# Mutating an antibody Fv against a bacterial SCP2 domain-containing protein

The target, a bacterial SCP2 domain-containing protein: MSTPEQIFTEMNDRITKEKASKINSTYLFDIGGDGGGKWFADLTRAEGPYIEKKDAEAKCTITVPKAEDWVAIASGKLNATSAFMQGKIKVKGDMSLAMKLQSLLS

The starting antibody Fv: VH: QVQLQESGAELVRPGASVKLSCKASGYFSTFDYNNWVKQRPGQGLEWIGNIFPRFGRANYNQKFKDKATLTVDKSSNTAYIQLSSPTSEDSAVYYCTRESFFNYYWGQGTTLTVSA VL: DIQLTQSPALMSASPGEKVTMTCSASSSNRGAYWYQQKPRSSPKPWIYLTNKLLSGVPARFSGSGSGTSYSLTISSMEAEDAATYYCQQFEDVTWTFGGGTKLELK

Predicted complex (target, then binder):
Amino acid sequence: MSTPEQIFTEMNDRITKEKASKINSTYLFDIGGDGGGKWFADLTRAEGPYIEKKDAEAKCTITVPKAEDWVAIASGKLNATSAFMQGKIKVKGDMSLAMKLQSLLS
Amino acid sequence: QVQLQESGAELVRPGASVKLSCKASGYFSTFDYNNWVKQRPGQGLEWIGNIFPRFGRANYNQKFKDKATLTVDKSSNTAYIQLSSPTSEDSAVYYCTRESFFNYYWGQGTTLTVSA
Amino acid sequence: DIQLTQSPALMSASPGEKVTMTCSASSSNRGAYWYQQKPRSSPKPWIYLTNKLLSGVPARFSGSGSGTSYSLTISSMEAEDAATYYCQQFEDVTWTFGGGTKLELK
């Protein structure tokens, strides 16, 4: 159904100026495996697009070694906290930004 | 910050269907799981299940699969638990929670008493 | 399916004593969440991600553990710490609670 690229496209399309200004920071999503890659989210911008496929330094880096785990989180089949505790996602940098992950998916 | 407004205490007869509500104020995301937790007097916490509002997907503790039905009304930010065929075993406090990555918000609890 | 066993079910401590309670899990590497509950109150999140204190939790509390064994420690008991403490783990999207440890002031 969904690929990482489709998920990030949908995330970008749903980010409002209001949501971006409330977060006002940067993320790097490093998705491994088939269909993976690096997506940089810059929520400090006044306007979209907020997410683009590229590697860049960010305040919060979220690493997901298996693309299927990212897809499961986005589809509500895997809780992000459970994934973190099991080592299926890793967070580097500002943990308070990681706590907003599910808001970014909406 | 999220505040949860739960429906008030209820006293019901056995067999009468019961529907408890939990309205969230403040930010509401269809990706924030809504959980329900049961606690009988003097007993521990039992997870009943949760609902993922974006897809309406409910997950249940097997113990409660034939007892509880979880639903959500996204337009009013309200989650519901319906208890079928209540018995005295269903007399408990029912807690509504809102779960956002690492953030957990708990309601004050709704007391349900099922008369003997 | 996760099973959590808390020990002891009941304990007491005098002011100033060190308190340690345990949570034993059937599954490995899920971490632990801890809640404090006082009579006639809802459970309060207390420790998350095994060892991180929620805002407002006194520094005398700590959490530790890995694998299948987790603990909550109070370095010096205070009267206000008398409560029931529950541990919790996540499986993908489901929750599991331990049976609780009731801590009484001696």

Numbering runs sequentially along each chain, and residues without a heavy-chain or light-chain label belong to the target. All structures and binding effects here are computed, not measured.

The site is a group of helices and the loops between them. Heavy-chain CDR-H1 lies by the target's C-terminus, CDR-H2 covers Ser75 to Lys77, and CDR-H3 reaches a largely hydrophobic surface that includes Ala80, Phe84 and Met99. The light chain meets the stretch from Lys77 to Lys88. Each mutant is built on and compared with the baseline, the best design so far.

## Heavy-chain Y104E and light-chain L49V

With Y104E in CDR-H3 and L49V in CDR-L2, computed binding goes down sharply. In the baseline, heavy-chain Tyr104 only grazes Thr81, while light-chain Leu49 rests on Phe84 and Met85. The mutant has no reliable pose. Valine may be too short for that greasy pair, or trading a ring for a charge may unsettle CDR-H3.

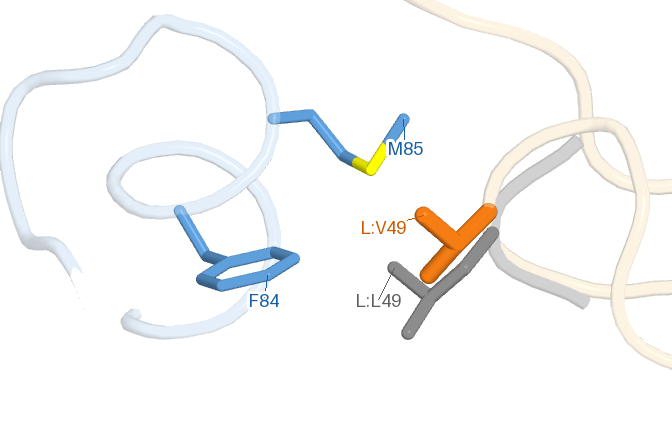
Light-chain L49V overlaid on the baseline pose near Phe84 and Met85, with the old side chain gray, the new one orange and target residues blue. The close-ups each come from a single predicted structure, whose polar contacts are dashed; the text counts only contacts that most of the models share.

## Heavy-chain E99N and light-chain F90G

Pairing E99N in CDR-H3 with F90G in CDR-L3 is predicted to be very damaging. Heavy-chain Glu99 hydrogen-bonds to Asn79 in the baseline, and light-chain Phe90 lies against Thr81 and Ser82. Asparagine has less reach than glutamate and glycine leaves a hole, so either could explain why the model cannot place this mutant with confidence.

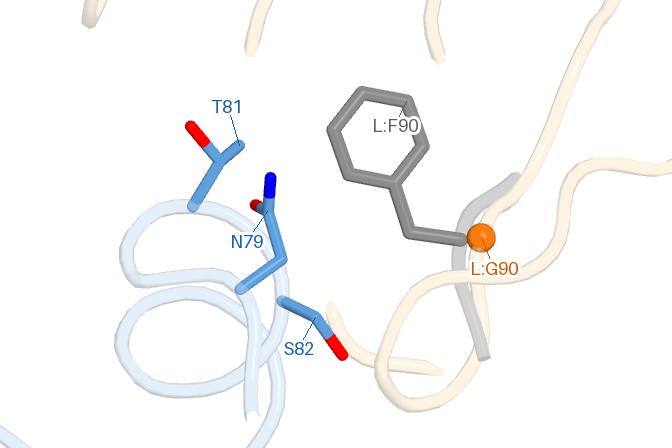
Light-chain F90G overlaid on the baseline pose, with Asn79, Thr81 and Ser82.

## Light-chain L49I and D92I

L49I in CDR-L2 and D92I in CDR-L3 are predicted to be tolerated, ranking about level with the baseline, which stays. Light-chain Ile49 covers Phe84 and Met85 as leucine does. Light-chain Ile92 gives up the aspartate's salt bridge to Lys88 but keeps the contact with Leu78 and the backbone hydrogen bond to Asn79. The salt bridge therefore looks dispensable, unless the other mutation offsets its loss.

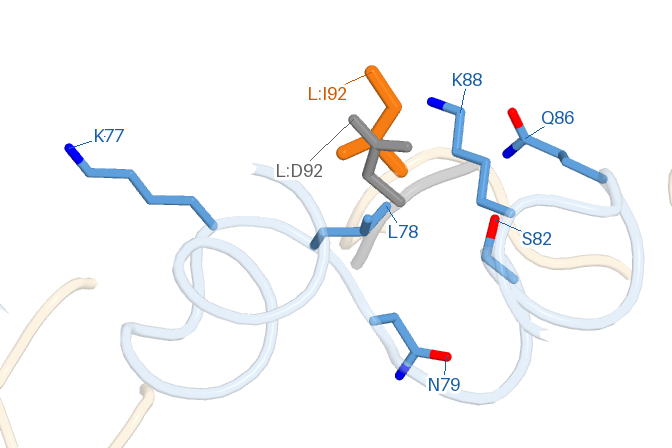
Light-chain D92I among Leu78, Asn79, Lys88 and their neighbors.

## Heavy-chain T30D and E99M

Predicted affinity is much lower with T30D in CDR-H1 and E99M in CDR-H3. Heavy-chain Thr30 only brushes Ser106 to begin with, whereas heavy-chain Glu99 has its hydrogen bond to Asn79, which methionine is poorly suited to replace. No dependable pose emerges. Both mutants lacking this glutamate fare badly, though each carries a second change.

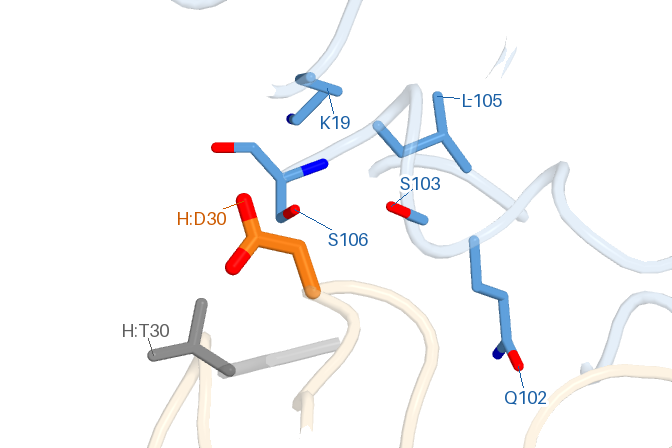
Heavy-chain T30D overlaid on the baseline pose, near Lys19, Gln102 and Ser106.

## Light-chain N29T and L49R

The mutant with N29T in CDR-L1 and L49R in CDR-L2 ranks worse. Light-chain Asn29 sits at the fringe of Met85 and Gln86, and light-chain Leu49 lies directly on Phe84 and Met85. The new pose is uncertain, but a charged arginine is plausibly a poor match for a patch that accepts leucine or isoleucine.

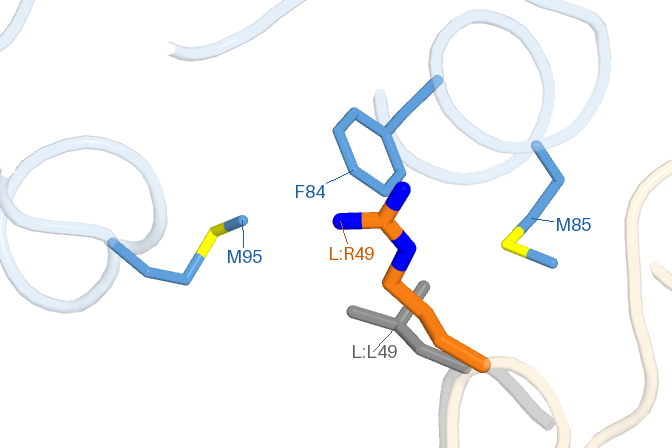
Light-chain L49R overlaid on the baseline pose, with Phe84, Met85 and Met95.

## Heavy-chain S29T and N103Q

Computed binding goes up with S29T in CDR-H1 and N103Q in CDR-H3. Heavy-chain Ser29 is only just within reach of Gln102 and Ser106, while the threonine, with its extra methyl, packs against Ser103. Heavy-chain Gln103 skims Met99 much as the asparagine does. The visible gain is at the threonine, but the two effects are not separated. Both mutations enter the baseline.

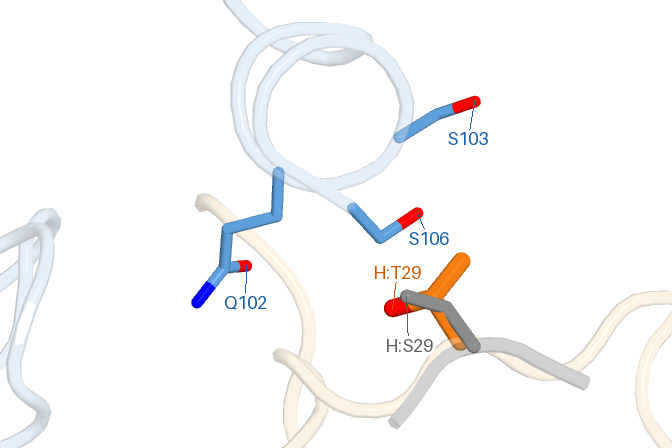
Heavy-chain S29T beside Gln102, Ser103 and Ser106.

## Heavy-chain T29S and light-chain N29I

The reversion T29S in CDR-H1, combined with N29I in CDR-L1, is computed to be strongly unfavorable. Heavy-chain Ser29 retains only a glancing contact with Ser103, and light-chain Ile29 loses the asparagine's light touch on Met85 and Gln86. Farther off, heavy-chain Phe101 leaves Leu101 and heavy-chain Phe102 leaves Met99. This fits a useful role for the threonine methyl, although the isoleucine may share the blame.

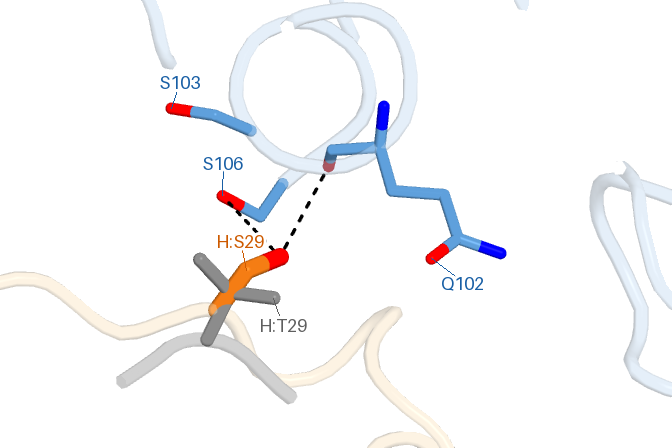
Heavy-chain T29S beside Gln102, Ser103 and Ser106.

## Heavy-chain Y27S and R54D

Y27S in CDR-H1 with R54D in CDR-H2 ranks far worse. In the baseline, heavy-chain Tyr27 both hydrogen-bonds to and leans on Ser103, and heavy-chain Arg54 sits near the like-charged Arg14. Aspartate should relieve that repulsion, yet the mutant finds no convincing pose. Losing the tyrosine's reach may outweigh any relief, or the charge reversal may itself be harmful.

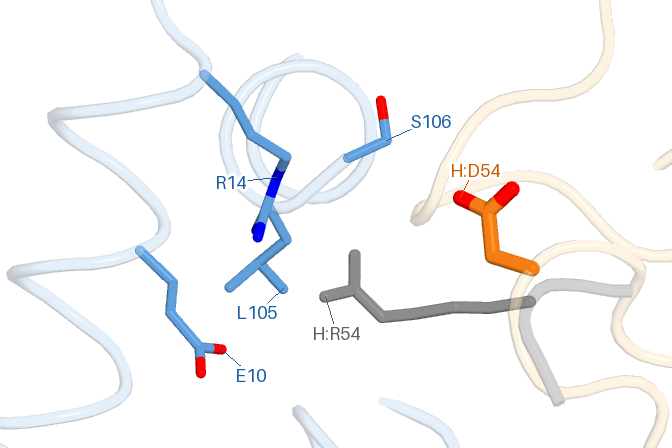
Heavy-chain R54D overlaid on the baseline pose, with Glu10, Arg14, Leu105 and Ser106.

## Heavy-chain F102L and light-chain G31Y

F102L in CDR-H3 and G31Y in CDR-L1 are together predicted to be highly advantageous. Heavy-chain Phe102 spreads over Thr81, Phe84, Met95 and Met99; the leucine keeps just the packing on Phe84 and the backbone hydrogen bond to Thr81. Light-chain Tyr31 lays a ring on Met85, which glycine scarcely reaches.

New hydrogen bonds also appear elsewhere: heavy-chain Asp32 to Gln102, and heavy-chain Glu99 to Thr81 and, through backbone, to Gln102. The smaller leucine may let CDR-H3 seat better while the tyrosine covers an exposed methionine, but neither is tested alone. Both are carried forward.

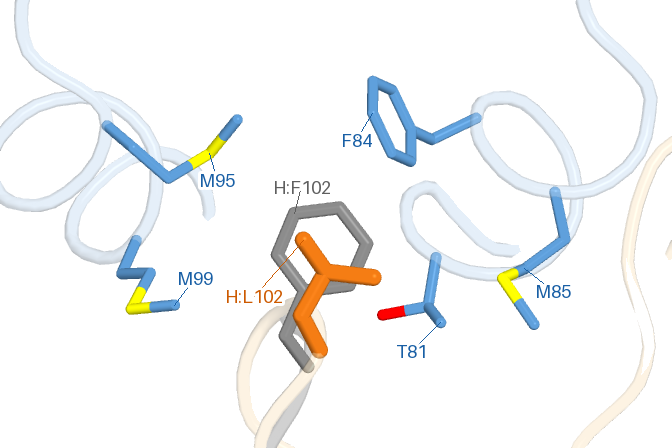
Heavy-chain F102L with Thr81, Phe84, Met85, Met95 and Met99.

## Heavy-chain F55H and F101L

With F55H in CDR-H2 and F101L in CDR-H3, predicted affinity is far lower. Heavy-chain His55 still lies on Ser75, as the phenylalanine does. In the current baseline, heavy-chain Phe101 nestles among Ala80, Thr81, Phe84, Ile89, Ala98, Met99 and Gln102, with a backbone hydrogen bond to Gln102. Leucine keeps that bond but loses the packing on Phe84, Ile89 and Gln102, suggesting an underfilled pocket. Light-chain Arg30 picks up Met85, but contacts at the edges go, including heavy-chain Thr29 on Ser103 and light-chain Val93 on Lys77.

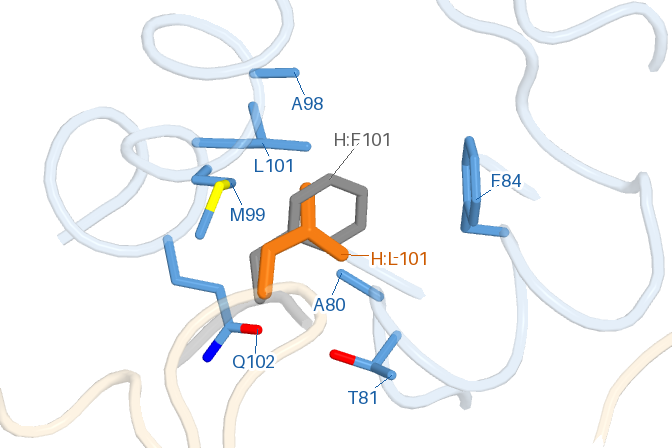
Heavy-chain F101L among Ala80, Thr81, Phe84, Ala98, Met99 and Gln102.

## Heavy-chain F55V and L102H

Computed binding drops steeply for F55V in CDR-H2 plus L102H in CDR-H3. Heavy-chain Val55 no longer holds Ser75. Heavy-chain His102 loses the leucine's backbone bond to Thr81 and only grazes Phe84 and Met95, perhaps because a polar ring suits these residues poorly. The pose shifts: heavy-chain Asp32 gains a hydrogen bond to Thr81, but CDR-H1 loses its packing on Ala74, Ser103 and Ser106.

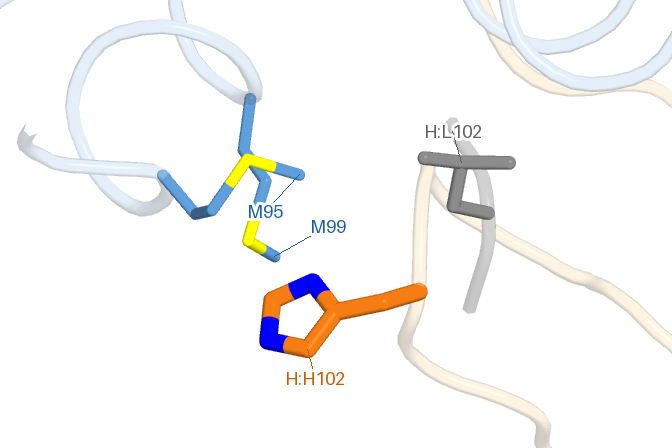
Heavy-chain L102H near Met95 and Met99, with the baseline antibody overlaid on the mutant pose.

## Heavy-chain F101S and light-chain V93Y

Combining F101S in CDR-H3 with V93Y in CDR-L3 is computed to be very unfavorable. The pose is too uncertain to read contacts from. A small, polar serine would leave the pocket of heavy-chain Phe101 mostly empty, and tyrosine may be too bulky where light-chain Val93 fits against Lys77 and Leu78.

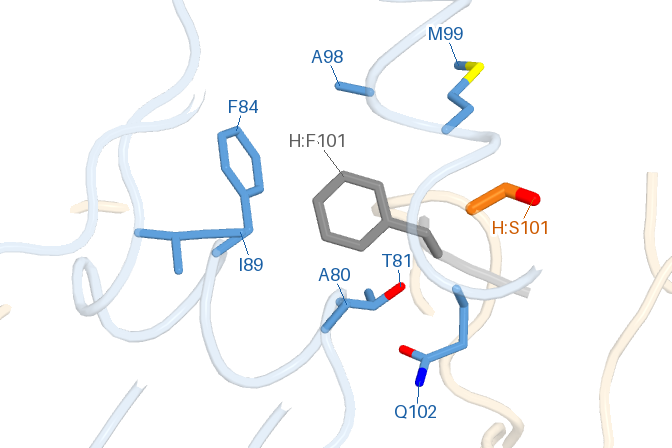
Heavy-chain F101S with Ala80, Phe84, Ile89, Ala98, Met99 and neighboring residues.

## Heavy-chain T29I and F101Y

T29I in CDR-H1 and F101Y in CDR-H3 give a mutant that ranks much worse. Again there is no trustworthy pose. Heavy-chain Thr29 now sits against Ser103 and Ser106, polar neighbors that may suit isoleucine less well. Tyrosine keeps the ring of heavy-chain Phe101, but its hydroxyl may find neither room nor a partner in the pocket.

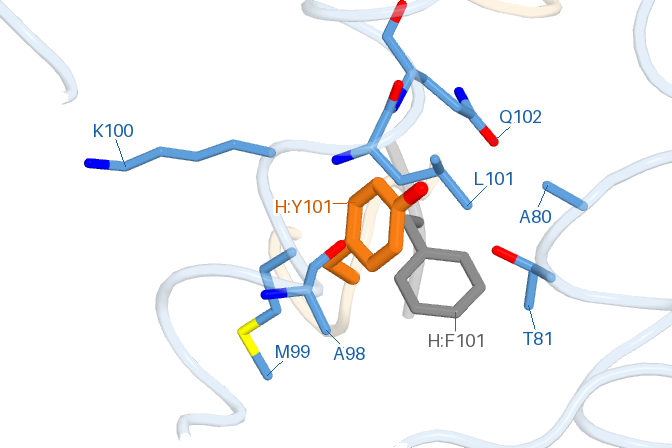
Heavy-chain F101Y overlaid on the baseline pose, with Ala80, Thr81 and Ala98 through Gln102.

## Heavy-chain Y27I and F101I

The pair Y27I in CDR-H1 and F101I in CDR-H3 is predicted to be severely damaging. Heavy-chain Ile27 loses the tyrosine's hold on Ser103, and heavy-chain Ile101 packs only against Ala80 and Leu101. Heavy-chain Ser100 gains a backbone bond to Thr81, but heavy-chain Asp32 and Glu99 lose their bonds to Gln102, and the glutamate also lets go of Thr81. The phenyl ring may thus help position the polar contacts around it.

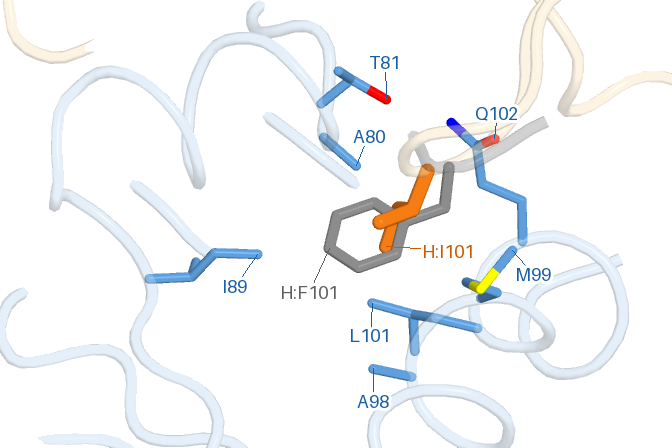
Heavy-chain F101I with Ala80, Ile89, Met99, Leu101 and Gln102.

## Heavy-chain F101L and light-chain R30D

When F101L in CDR-H3 is paired with R30D in CDR-L1, computed binding goes down a long way. Heavy-chain Leu101 packs only on Ala80, Thr81 and Met99, and its backbone bond moves from Gln102 to Thr81. Light-chain Asp30 keeps the arginine's backbone bond to Met85 and contact with Gln86 but loses Gly87, and heavy-chain Thr29 slips off Ser106. Both F101L mutants miss Phe84 and Ile89, which points toward the leucine as a shared cause.

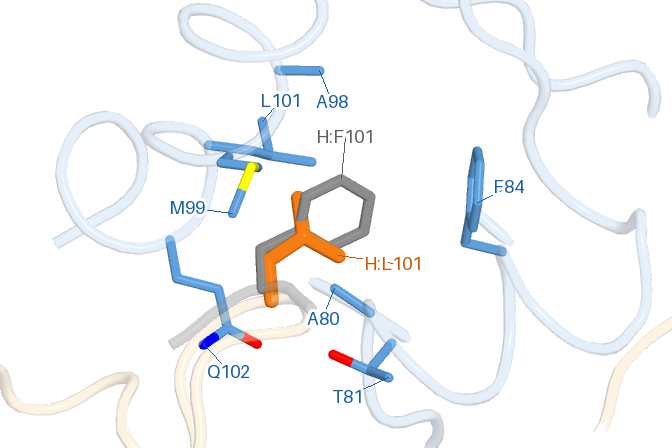
Heavy-chain F101L with Ala80, Thr81, Phe84, Met99 and Gln102.

## Heavy-chain F55K and light-chain F90Y

Predicted affinity is considerably lower with F55K in CDR-H2 and F90Y in CDR-L3. In the baseline, heavy-chain Phe55 covers Ser75, and light-chain Phe90 sits against Ser82 and Met85. Lysine would add positive charge not far from Lys77, and the tyrosine hydroxyl could crowd a snug contact. With no settled pose, both remain guesses.

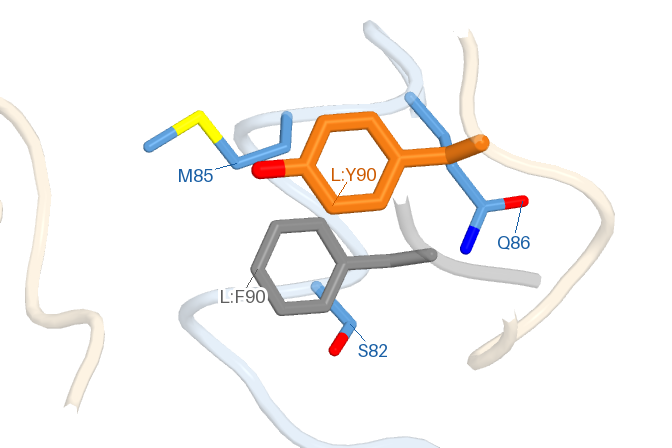
Light-chain F90Y with Ser82, Met85 and Gln86.

## Heavy-chain D32R and light-chain Y31T

D32R in CDR-H1 together with Y31T in CDR-L1 ranks far worse. The mutations replace heavy-chain Asp32, which hydrogen-bonds to Gln102, and light-chain Tyr31, which covers Met85. The mutant cannot be placed reliably. Arginine is probably too long to stand in for the aspartate, and threonine offers much less surface than a ring.

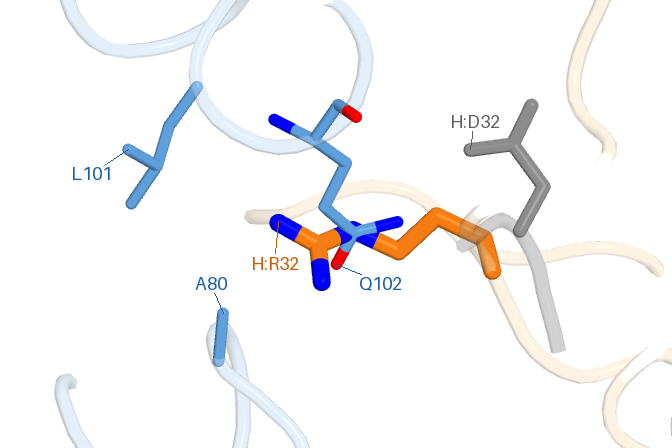
Heavy-chain D32R overlaid on the baseline pose, with Ala80, Leu101 and Gln102.

## The final design

The best design carries heavy-chain S29T, F102L and N103Q and light-chain G31Y. It ranks far better than the start, and its interface is predicted with confidence.

Final sequence: VH: QVQLQESGAELVRPGASVKLSCKASGYFTTFDYNNWVKQRPGQGLEWIGNIFPRFGRANYNQKFKDKATLTVDKSSNTAYIQLSSPTSEDSAVYYCTRESFLQYYWGQGTTLTVSA VL: DIQLTQSPALMSASPGEKVTMTCSASSSNRYAYWYQQKPRSSPKPWIYLTNKLLSGVPARFSGSGSGTSYSLTISSMEAEDAATYYCQQFEDVTWTFGGGTKLELK

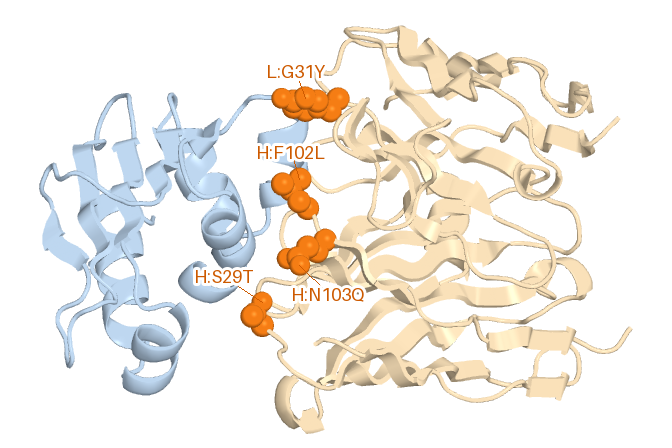
The final complex, with the target pale blue, the antibody pale orange and the side chains that differ from the start as orange spheres.

## What this target wants from a binder

The predictions favor a hydrophobic center ringed by hydrogen bonds, although mutations always come in pairs, so each preference is an inference. At the center, heavy-chain Phe101 fills the pocket lined by Ala80, Phe84, Ile89, Ala98 and Met99; every mutant with leucine, isoleucine, serine or tyrosine there ranks far worse. Next to it, heavy-chain position 102 does best as leucine. Phe84 and Met85 favor leucine or isoleucine at light-chain position 49 and aromatic cover from light-chain Tyr31 and Phe90.

Around this core, the models favor the acidic heavy-chain Asp32 and Glu99, which bond to Asn79, Thr81 and Gln102. They also favor heavy-chain Tyr27 and Thr29 against the C-terminal serines, and heavy-chain Phe55 over Ser75. The salt bridge from light-chain Asp92 to Lys88 seems optional. The changes to avoid, by these predictions, are shrinking the aromatic contacts other than heavy-chain position 102, putting charged or polar groups on the hydrophobic patch, and removing the central acidic side chains.